# Fitting a minibinder to the PqqA binding protein

Loops on a protein surface pose an awkward chemical problem: greasy side chains, charges and exposed backbone lie side by side, and a partner must compensate for the water it strips from each polar group. The site considered here, on the PqqA binding protein from Gammaproteobacteria, combines such loops with stretches of strand and helix.

The target sequence, possibly one domain of the protein, is: MNTESIPALSPLFRFQWEEAQQCHVVLYPEGMVKLSPSAGEIMKQVNGEANVATIIQTLSELFDGADVGDDVMAFIKEAEGNGWIQLK

The starting minibinder, 89 residues long, is: SMSFFDAVRLLQTALRNGDPKAVELIKIVIEKFKIAYGEEEGGEEVLAEMLELQRLIENGDPDAPELFAELAEKLYDLHEAKKERERRQ

A model of the two together, with the target as the first chain:
């Protein structure tokens, strides 16, 4: 996976805030996966238009210049492996 | 013993990878759909779109992944509608 890849939510999956769980979740017809706060913030940037480099820059700016590159790359790899997202 | 949505997830992976198993998987998905949702409101329209997807897959049409994505969202909605109907009974 390179930073020019453009992640998008896979068609069978939904992403939303779950009030009862007080966290972001990935939903699919037969289940739900709770996301950590950092995973939730990354998924908020996944829109099928921004590439990974742009997502990293956006999150770095949102968190006062924090170095988030490794965390974003690790999550994107995990999410692709689980089938939650696809890379274009 | 494979569930309907398990079959749909396998089809998604096959389409993404260009795997020729997609031809067999769409047939399985259609047969399981008829059993699970054939009598649901809106099911006939979704079935027609699945048959079109089957045609695209069999012809190697590059539009198959986009039609699949549209269908997957409709399948999610149909599943939720069926769940809500059954809950009220």
């Amino acid at each position: 996976m390179n930073t020019e890849s453009i992640p998008a939510l896979s068609p069978l999956f939904r992403f939303q805030w779950e009030e009862a769980q007080q966290c972001h979740v990935v939903l699919y017809p037969e289940g739900m996966v709770k996301l950590s706060p950092s995973a939730g913030e990354i998924m908020k940037q996944v829109n099928g238009e921004a590439n990974v480099a742009t997502i990293i820059q956006t999150l770095s700016e949102l968190f006062d210049g924090a170095d988030v590159g490794d965390d974003v790359m690790a999550f994107i790899k995990e999410a692709e492996g689980n089938g939650w997202i696809q890379l274009k | 013993s494979m569930s309907f949505f398990d079959a749909v997830r396998l089809l998604q992976t096959a389409l993404r990878n260009g795997d020729p198993k997609a031809v067999e998987l769409i047939k399985i998905v259609i047969e399981k759909f008829k059993i699970a949702y054939g009598e649901e409101e809106g099911g006939e329209e979704v079935l027609a779109e699945m048959l079109e997807l089957q045609r695209l897959i069999e012809n190697g049409d590059p539009d198959a992944p986009e039609l699949f994505a549209e269908l997957a969202e409709k399948l999610y909605d149909l599943h939720e509608a069926k769940k809500e109907r059954e809950r009220r009974q």

Every structure and effect described here is a prediction, and none rests on a measurement. Each design applies changes chosen by a script to the running best and is compared with it. The changed residues always belong to the binder.

## Arg16Thr

Arg16, in the binder's first helix, rests against target Gln86. What happens when a short, neutral threonine takes its place?

Result: Predicted binding is essentially unchanged, and the starting design remains the running best. Thr16 forms a hydrogen bond with target Gln86, perhaps trading one modest contact for another.

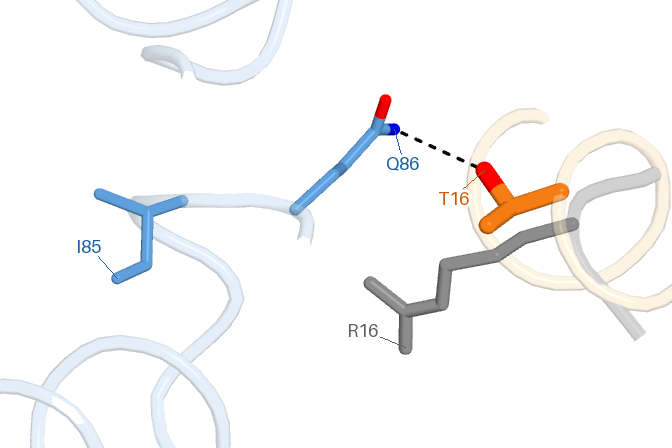
Arg16Thr near target Ile85 and Gln86, with the old side chain gray, the new one orange and target residues blue. Dashes in these pictures mark polar contacts in a single prediction; the text goes by what most predictions agree on, which may be fewer bonds.

## Val8Met

Val8, also in helix 1, touches target Leu12. How does a longer, more flexible nonpolar side chain fare here?

Result: The design ranks worse, and its pose is uncertain. Methionine may need more room than the compact valine occupies.

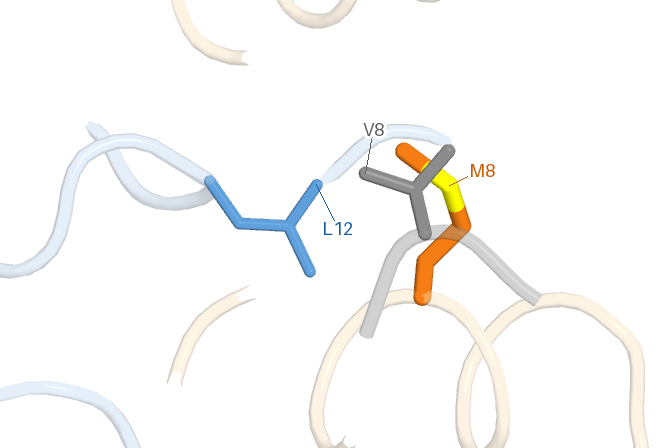
Val8Met beside target Leu12.

## Phe68Arg

Phe68 lies in helix 4 and has no consistent contact with the target. Does replacing it with arginine matter?

Result: Predicted binding is reduced, and the binder cannot be placed reliably. The contacts do not explain this, though the ring may support the binder's own fold.

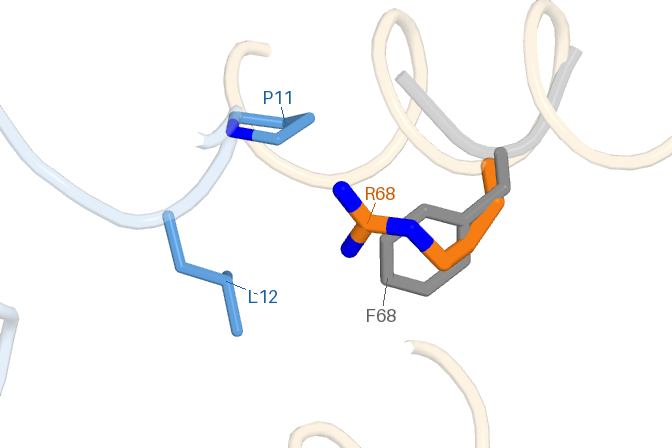
Phe68Arg overlaid on the earlier design's pose, with target Pro11 and Leu12.

## Phe5Arg and Arg16Tyr

In helix 1, Phe5 lies against target Leu12, Pro29 and Glu30, while Arg16 meets target Gln86. What if the first becomes arginine and the second tyrosine?

Result: This design is predicted to bind more weakly and has no dependable pose. Losing the ring at position 5 could cost nonpolar contact, but the two changes cannot be separated.

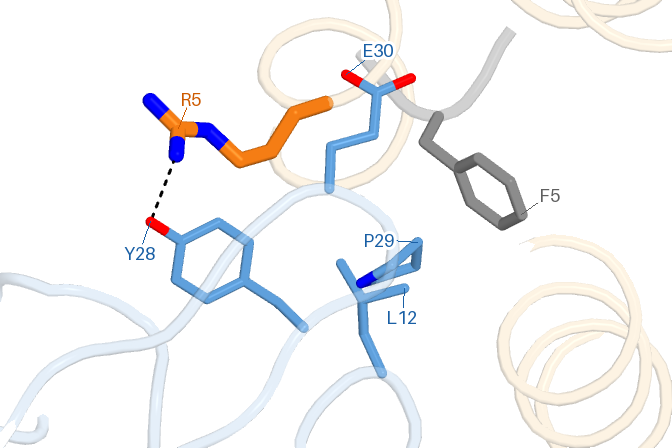
Phe5Arg with target Leu12, Tyr28, Pro29 and Glu30.

## Tyr76Trp

Tyr76, in helix 4, contacts target Arg14, Tyr28 and Pro29. What does tryptophan's larger double ring do in this space?

Result: Predicted binding is improved, and this becomes the running best. Trp76 keeps those neighbors, reaches target Leu27 and hydrogen-bonds to the backbone of target Leu12. A broad ring with its own NH donor probably suits this mix of side chains and exposed backbone.

Other contacts shift too. Binder Arg9 now touches target Phe13, and binder Gln12 meets target Pro11 and hydrogen-bonds to the target's Leu12 backbone. The salt bridge from binder Asp77 to target Arg14 is lost.

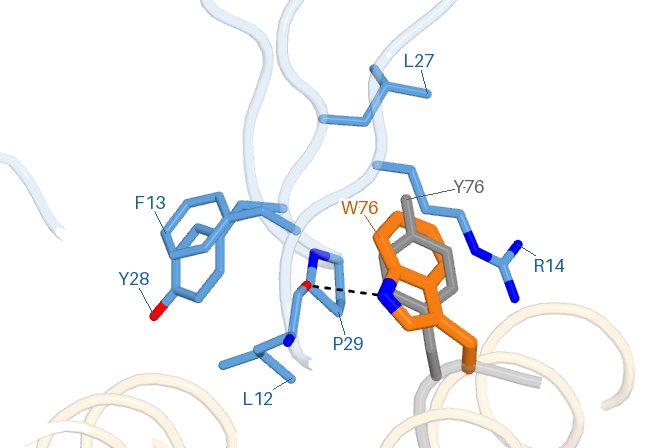
Tyr76Trp among target Leu12, Phe13, Arg14, Leu27, Tyr28 and Pro29.

## Gln12Val

Binder Gln12 reaches from helix 1 to target Pro11 and bonds to the backbone of target Leu12. How does valine compare?

Result: The design ranks far worse, with no trustworthy pose. Valine is shorter and its side chain cannot form hydrogen bonds, so it likely leaves the target backbone without a partner.

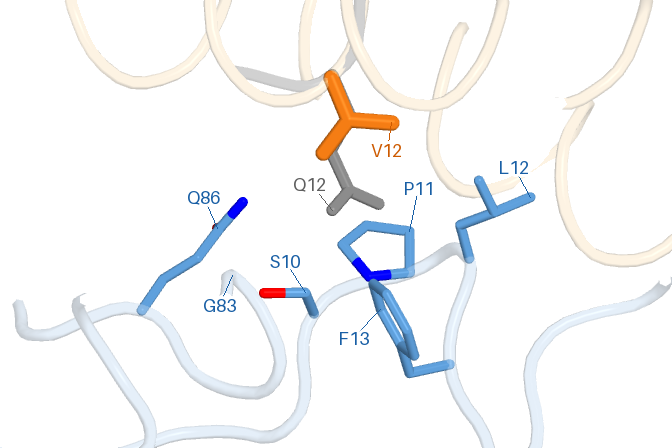
Gln12Val overlaid on the earlier design's pose, near target Pro11, Leu12 and Gly83.

## Ser3Tyr and Trp76Val

Ser3, in a binder loop, hydrogen-bonds to target Glu30. Trp76 touches target Arg14, Leu27, Tyr28 and Pro29 and bonds to the Leu12 backbone. What follows from enlarging the first to tyrosine and shrinking the second to valine?

Result: Predicted binding is greatly reduced, and the binder's placement is unclear. Valine probably cannot span the tryptophan's site, although the serine change may contribute.

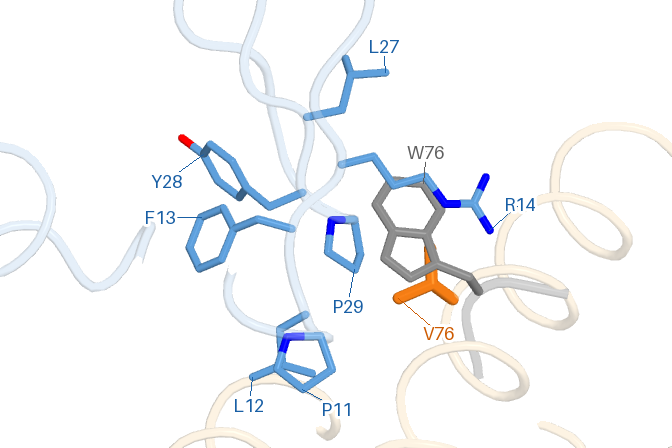
Trp76Val with target Leu12, Arg14, Leu27, Tyr28 and Pro29.

## Ala72Glu

Ala72, in helix 4, sets its methyl group against target Pro11. What is the effect of putting glutamate there?

Result: The design is predicted to bind far more weakly. No reliable pose emerges, but a charged group pressed against proline would plausibly be both crowded and cut off from water.

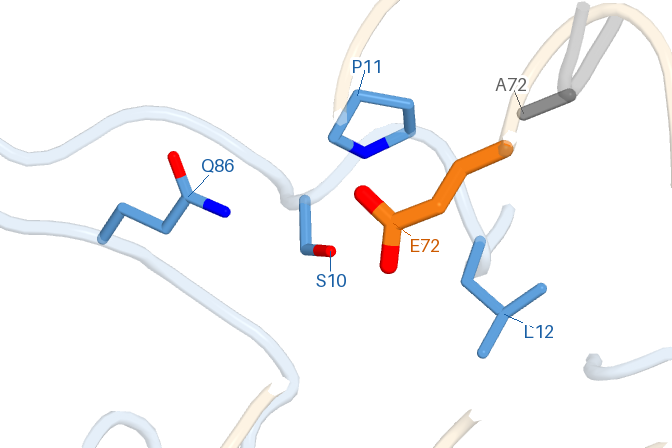
Ala72Glu near target Ser10, Pro11, Leu12 and Gln86.

## Phe5Gln and Arg9Ile

Phe5 covers target Leu12, Pro29 and Glu30. One helical turn away, Arg9 lies along target Leu12, Phe13 and Tyr28 and hydrogen-bonds to the backbone of target Asn82. What if position 5 turns polar while position 9 turns nonpolar?

Result: The pair ranks far worse. Gln5 touches only target Tyr28, and Ile9 only target Phe13. A close approach between the negative charges of binder Asp6 and target Glu30 disappears, but the lost contacts apparently outweigh that relief. Neither change can be blamed alone.

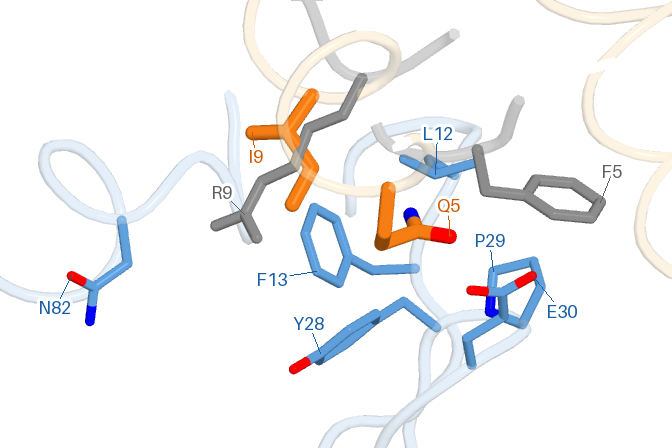
Phe5Gln and Arg9Ile with target Leu12, Phe13, Tyr28, Pro29, Glu30 and Asn82.

## Trp76His

Trp76 bonds to the target's Leu12 backbone while lying against target Arg14, Leu27, Tyr28 and Pro29. Histidine also offers a ring NH, so how does it compare?

Result: Predicted binding is sharply reduced, and the pose is unresolved. This suggests that a donor is not enough without the larger ring's reach and surface.

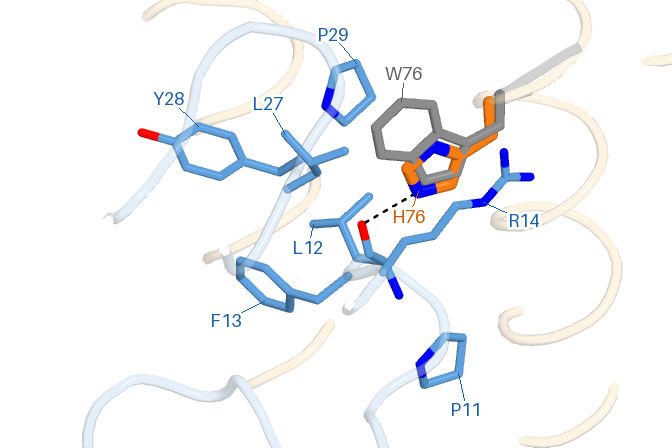
Trp76His among target Leu12, Arg14, Leu27, Tyr28 and Pro29.

## Ser3Leu and Trp76Asp

Ser3 bonds to target Glu30, and the neighbors of Trp76 include the positively charged target Arg14. What happens with leucine at position 3 and a negative aspartate at 76?

Result: The design ranks far worse and cannot be positioned with confidence. Any attraction to the arginine seems insufficient to offset removing both the ring and the serine hydroxyl, whose separate costs are unknown.

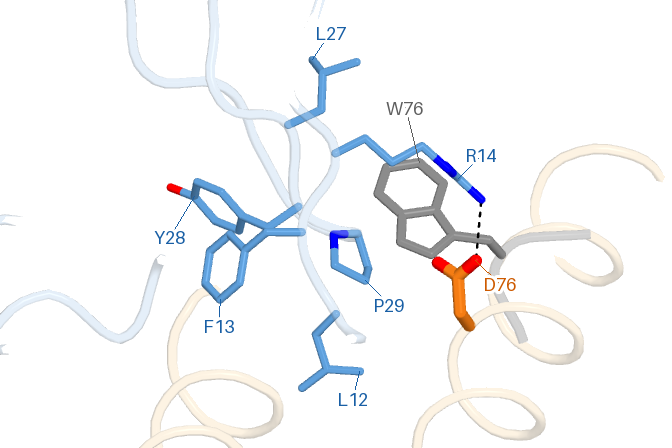
Trp76Asp near target Leu12, Arg14, Leu27, Tyr28 and Pro29.

## Ala69Ile

Ala69, in helix 4, touches target Pro11. What does the extra nonpolar bulk of isoleucine do?

Result: Predicted binding is reduced. Ile69 still meets target Pro11, but binder Arg9 loses its hydrogen bond to the backbone of target Asn82. The branched side chain may nudge the binder out of position without reaching a new partner.

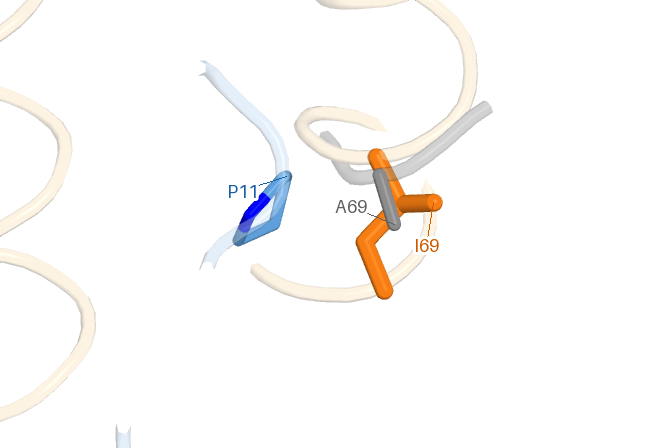
Ala69Ile beside target Pro11.

## Phe5Val

Phe5 extends from helix 1 to target Leu12, Pro29 and Glu30. How does a smaller side chain that is still nonpolar fare?

Result: The design is predicted to bind much more weakly, with an uncertain pose. Greasiness alone appears insufficient, and the ring's size and flat shape probably matter.

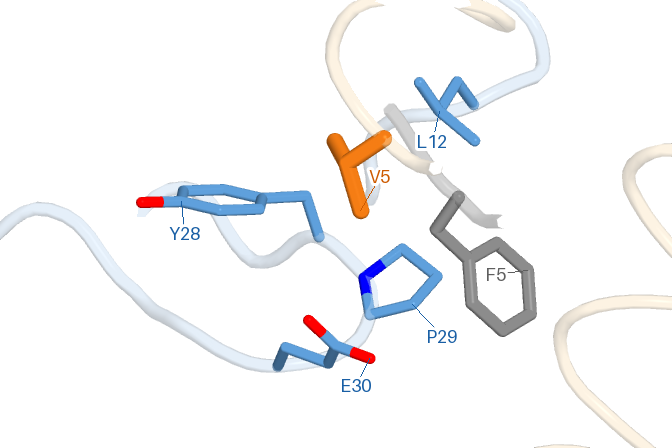
Phe5Val with target Leu12, Tyr28, Pro29 and Glu30.

## Arg16Phe

In the running best, Arg16 forms a salt bridge with target Glu80, touches target Gln86 and hydrogen-bonds to the backbone of target Leu87. What comes of exchanging it for phenylalanine?

Result: The design ranks better, so Phe16 joins Trp76 in the running best. The ring lies against target Pro11 and Gln86. Exposed polar contacts compete with water and may be worth less than covering a proline, which also fits the earlier tolerance of threonine.

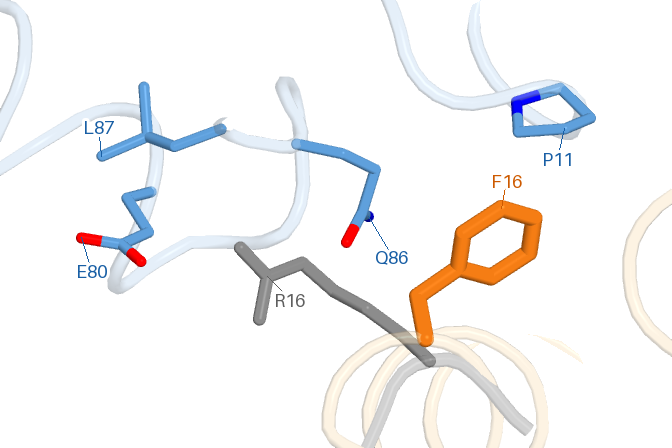
Arg16Phe with target Pro11, Glu80, Gln86 and Leu87.

## Phe5Asp

Phe5 now rests on target Pro29 and Glu30. What does aspartate do near this end of helix 1?

Result: Predicted binding is greatly reduced, and no clear pose is found. Repulsion from target Glu30 is possible, but neutral valine also fares badly, so the missing ring is the likelier common cause.

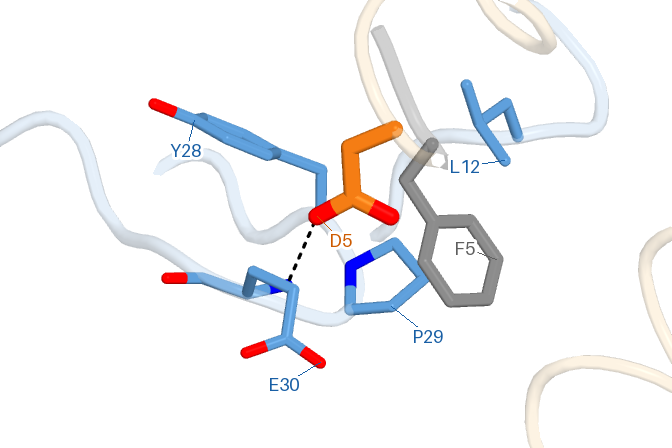
Phe5Asp near target Leu12, Tyr28, Pro29 and Glu30.

## Trp76Tyr

Trp76 still contacts target Arg14, Leu27, Tyr28 and Pro29 and bonds to the Leu12 backbone. With Phe16 in the binder, what happens on returning to tyrosine?

Result: The design ranks far worse. Tyr76 touches target Arg14, Tyr28 and Pro29, but its hydrogen bond goes to the backbone of target Leu27. Binder Ser3 and Arg9 lose their bonds to target Glu30 and Asn82, respectively. Tryptophan may therefore help seat the whole interface.

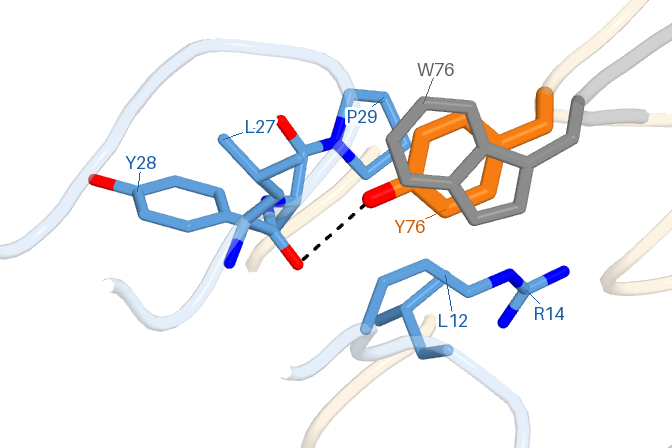
Trp76Tyr among target Leu12, Arg14, Leu27, Tyr28 and Pro29.

## Arg9Leu and Thr13Met

Arg9 currently touches target Phe13 and bonds to the backbone of target Asn82. Thr13, a turn farther along helix 1, makes no lasting target contact. What if they become leucine and methionine?

Result: The design is predicted to bind more tightly, and both changes enter the running best. Leu9 contacts target Leu12 and Phe13, and Met13 reaches target Gly83. The arginine's hydrogen bond is gone, as is a contact between binder Gln12 and target Ser10. Wider nonpolar coverage probably repays these losses, though the credit belongs to the pair.

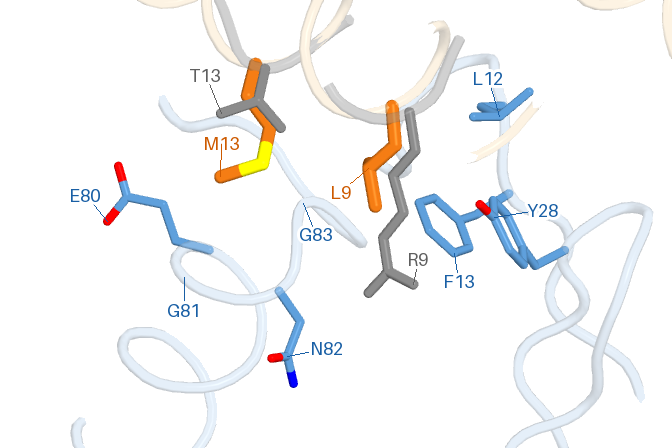
Arg9Leu and Thr13Met near target Leu12, Phe13, Asn82 and Gly83.

## Phe68His

In the running best, Phe68 of helix 4 leans on target Pro11. How does a smaller, more polar ring compare?

Result: Predicted binding is reduced, so Phe68 stays. His68 also touches target Pro11, so the contacts alone do not explain the difference. Together with the arginine result, it suggests a preference for a nonpolar side chain.

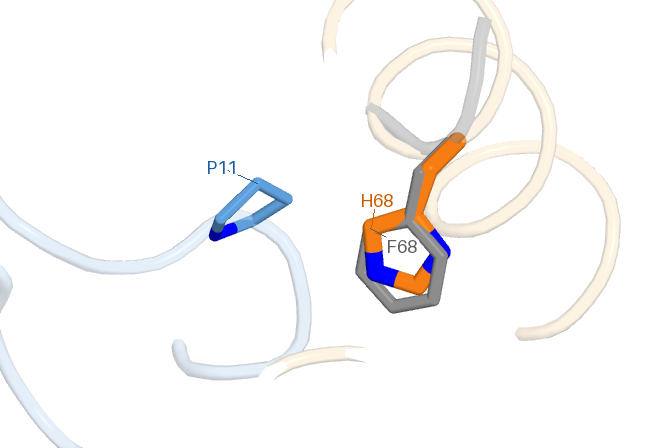
Phe68His beside target Pro11.

## The overall best design

The best design carries Arg9Leu, Thr13Met, Arg16Phe and Tyr76Trp. It ranks far better than the start, and its interface is predicted with confidence.

Its sequence is: SMSFFDAVLLLQMALFNGDPKAVELIKIVIEKFKIAYGEEEGGEEVLAEMLELQRLIENGDPDAPELFAELAEKLWDLHEAKKERERRQ

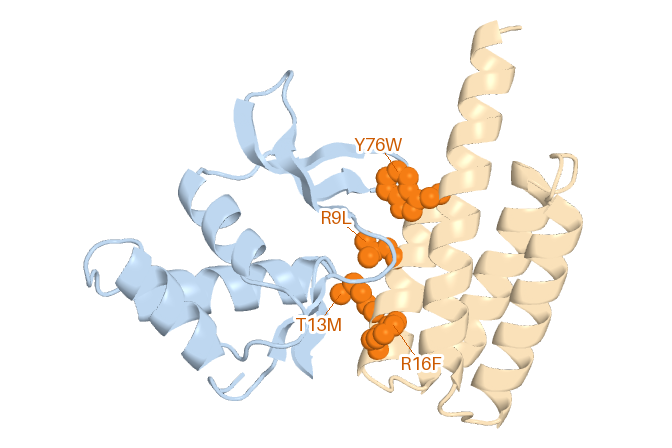
The final complex, with the target pale blue, the binder pale orange and side chains that differ from the start as orange spheres.

## What this target wants from a binder

The predictions favor two helices that cover the target's Pro11, Leu12, Phe13 and Pro29 with nonpolar side chains while supplying hydrogen bonds to nearby backbone. Binder Trp76 does both, and binder Phe5 provides a second aromatic anchor. Binder Gln12 adds a polar side chain that, in the final model, bonds to the backbone of target Leu12 and Gly83.

Around this core, the predictions favor phenylalanine at binder positions 16 and 68, small alanines at 69 and 72, compact valine at 8, and leucine at 9 paired with methionine at 13. Binder Ser3, Asp6 and His79 hydrogen-bond to target Glu30, Tyr28 and the Pro29 backbone, respectively, though no design isolates their value.

The changes to avoid, as far as these predictions go, are shrinking either aromatic anchor, removing the amide of Gln12, adding bulk at binder position 8 or 69, and bringing polar or charged groups toward target Pro11 from binder position 68 or 72.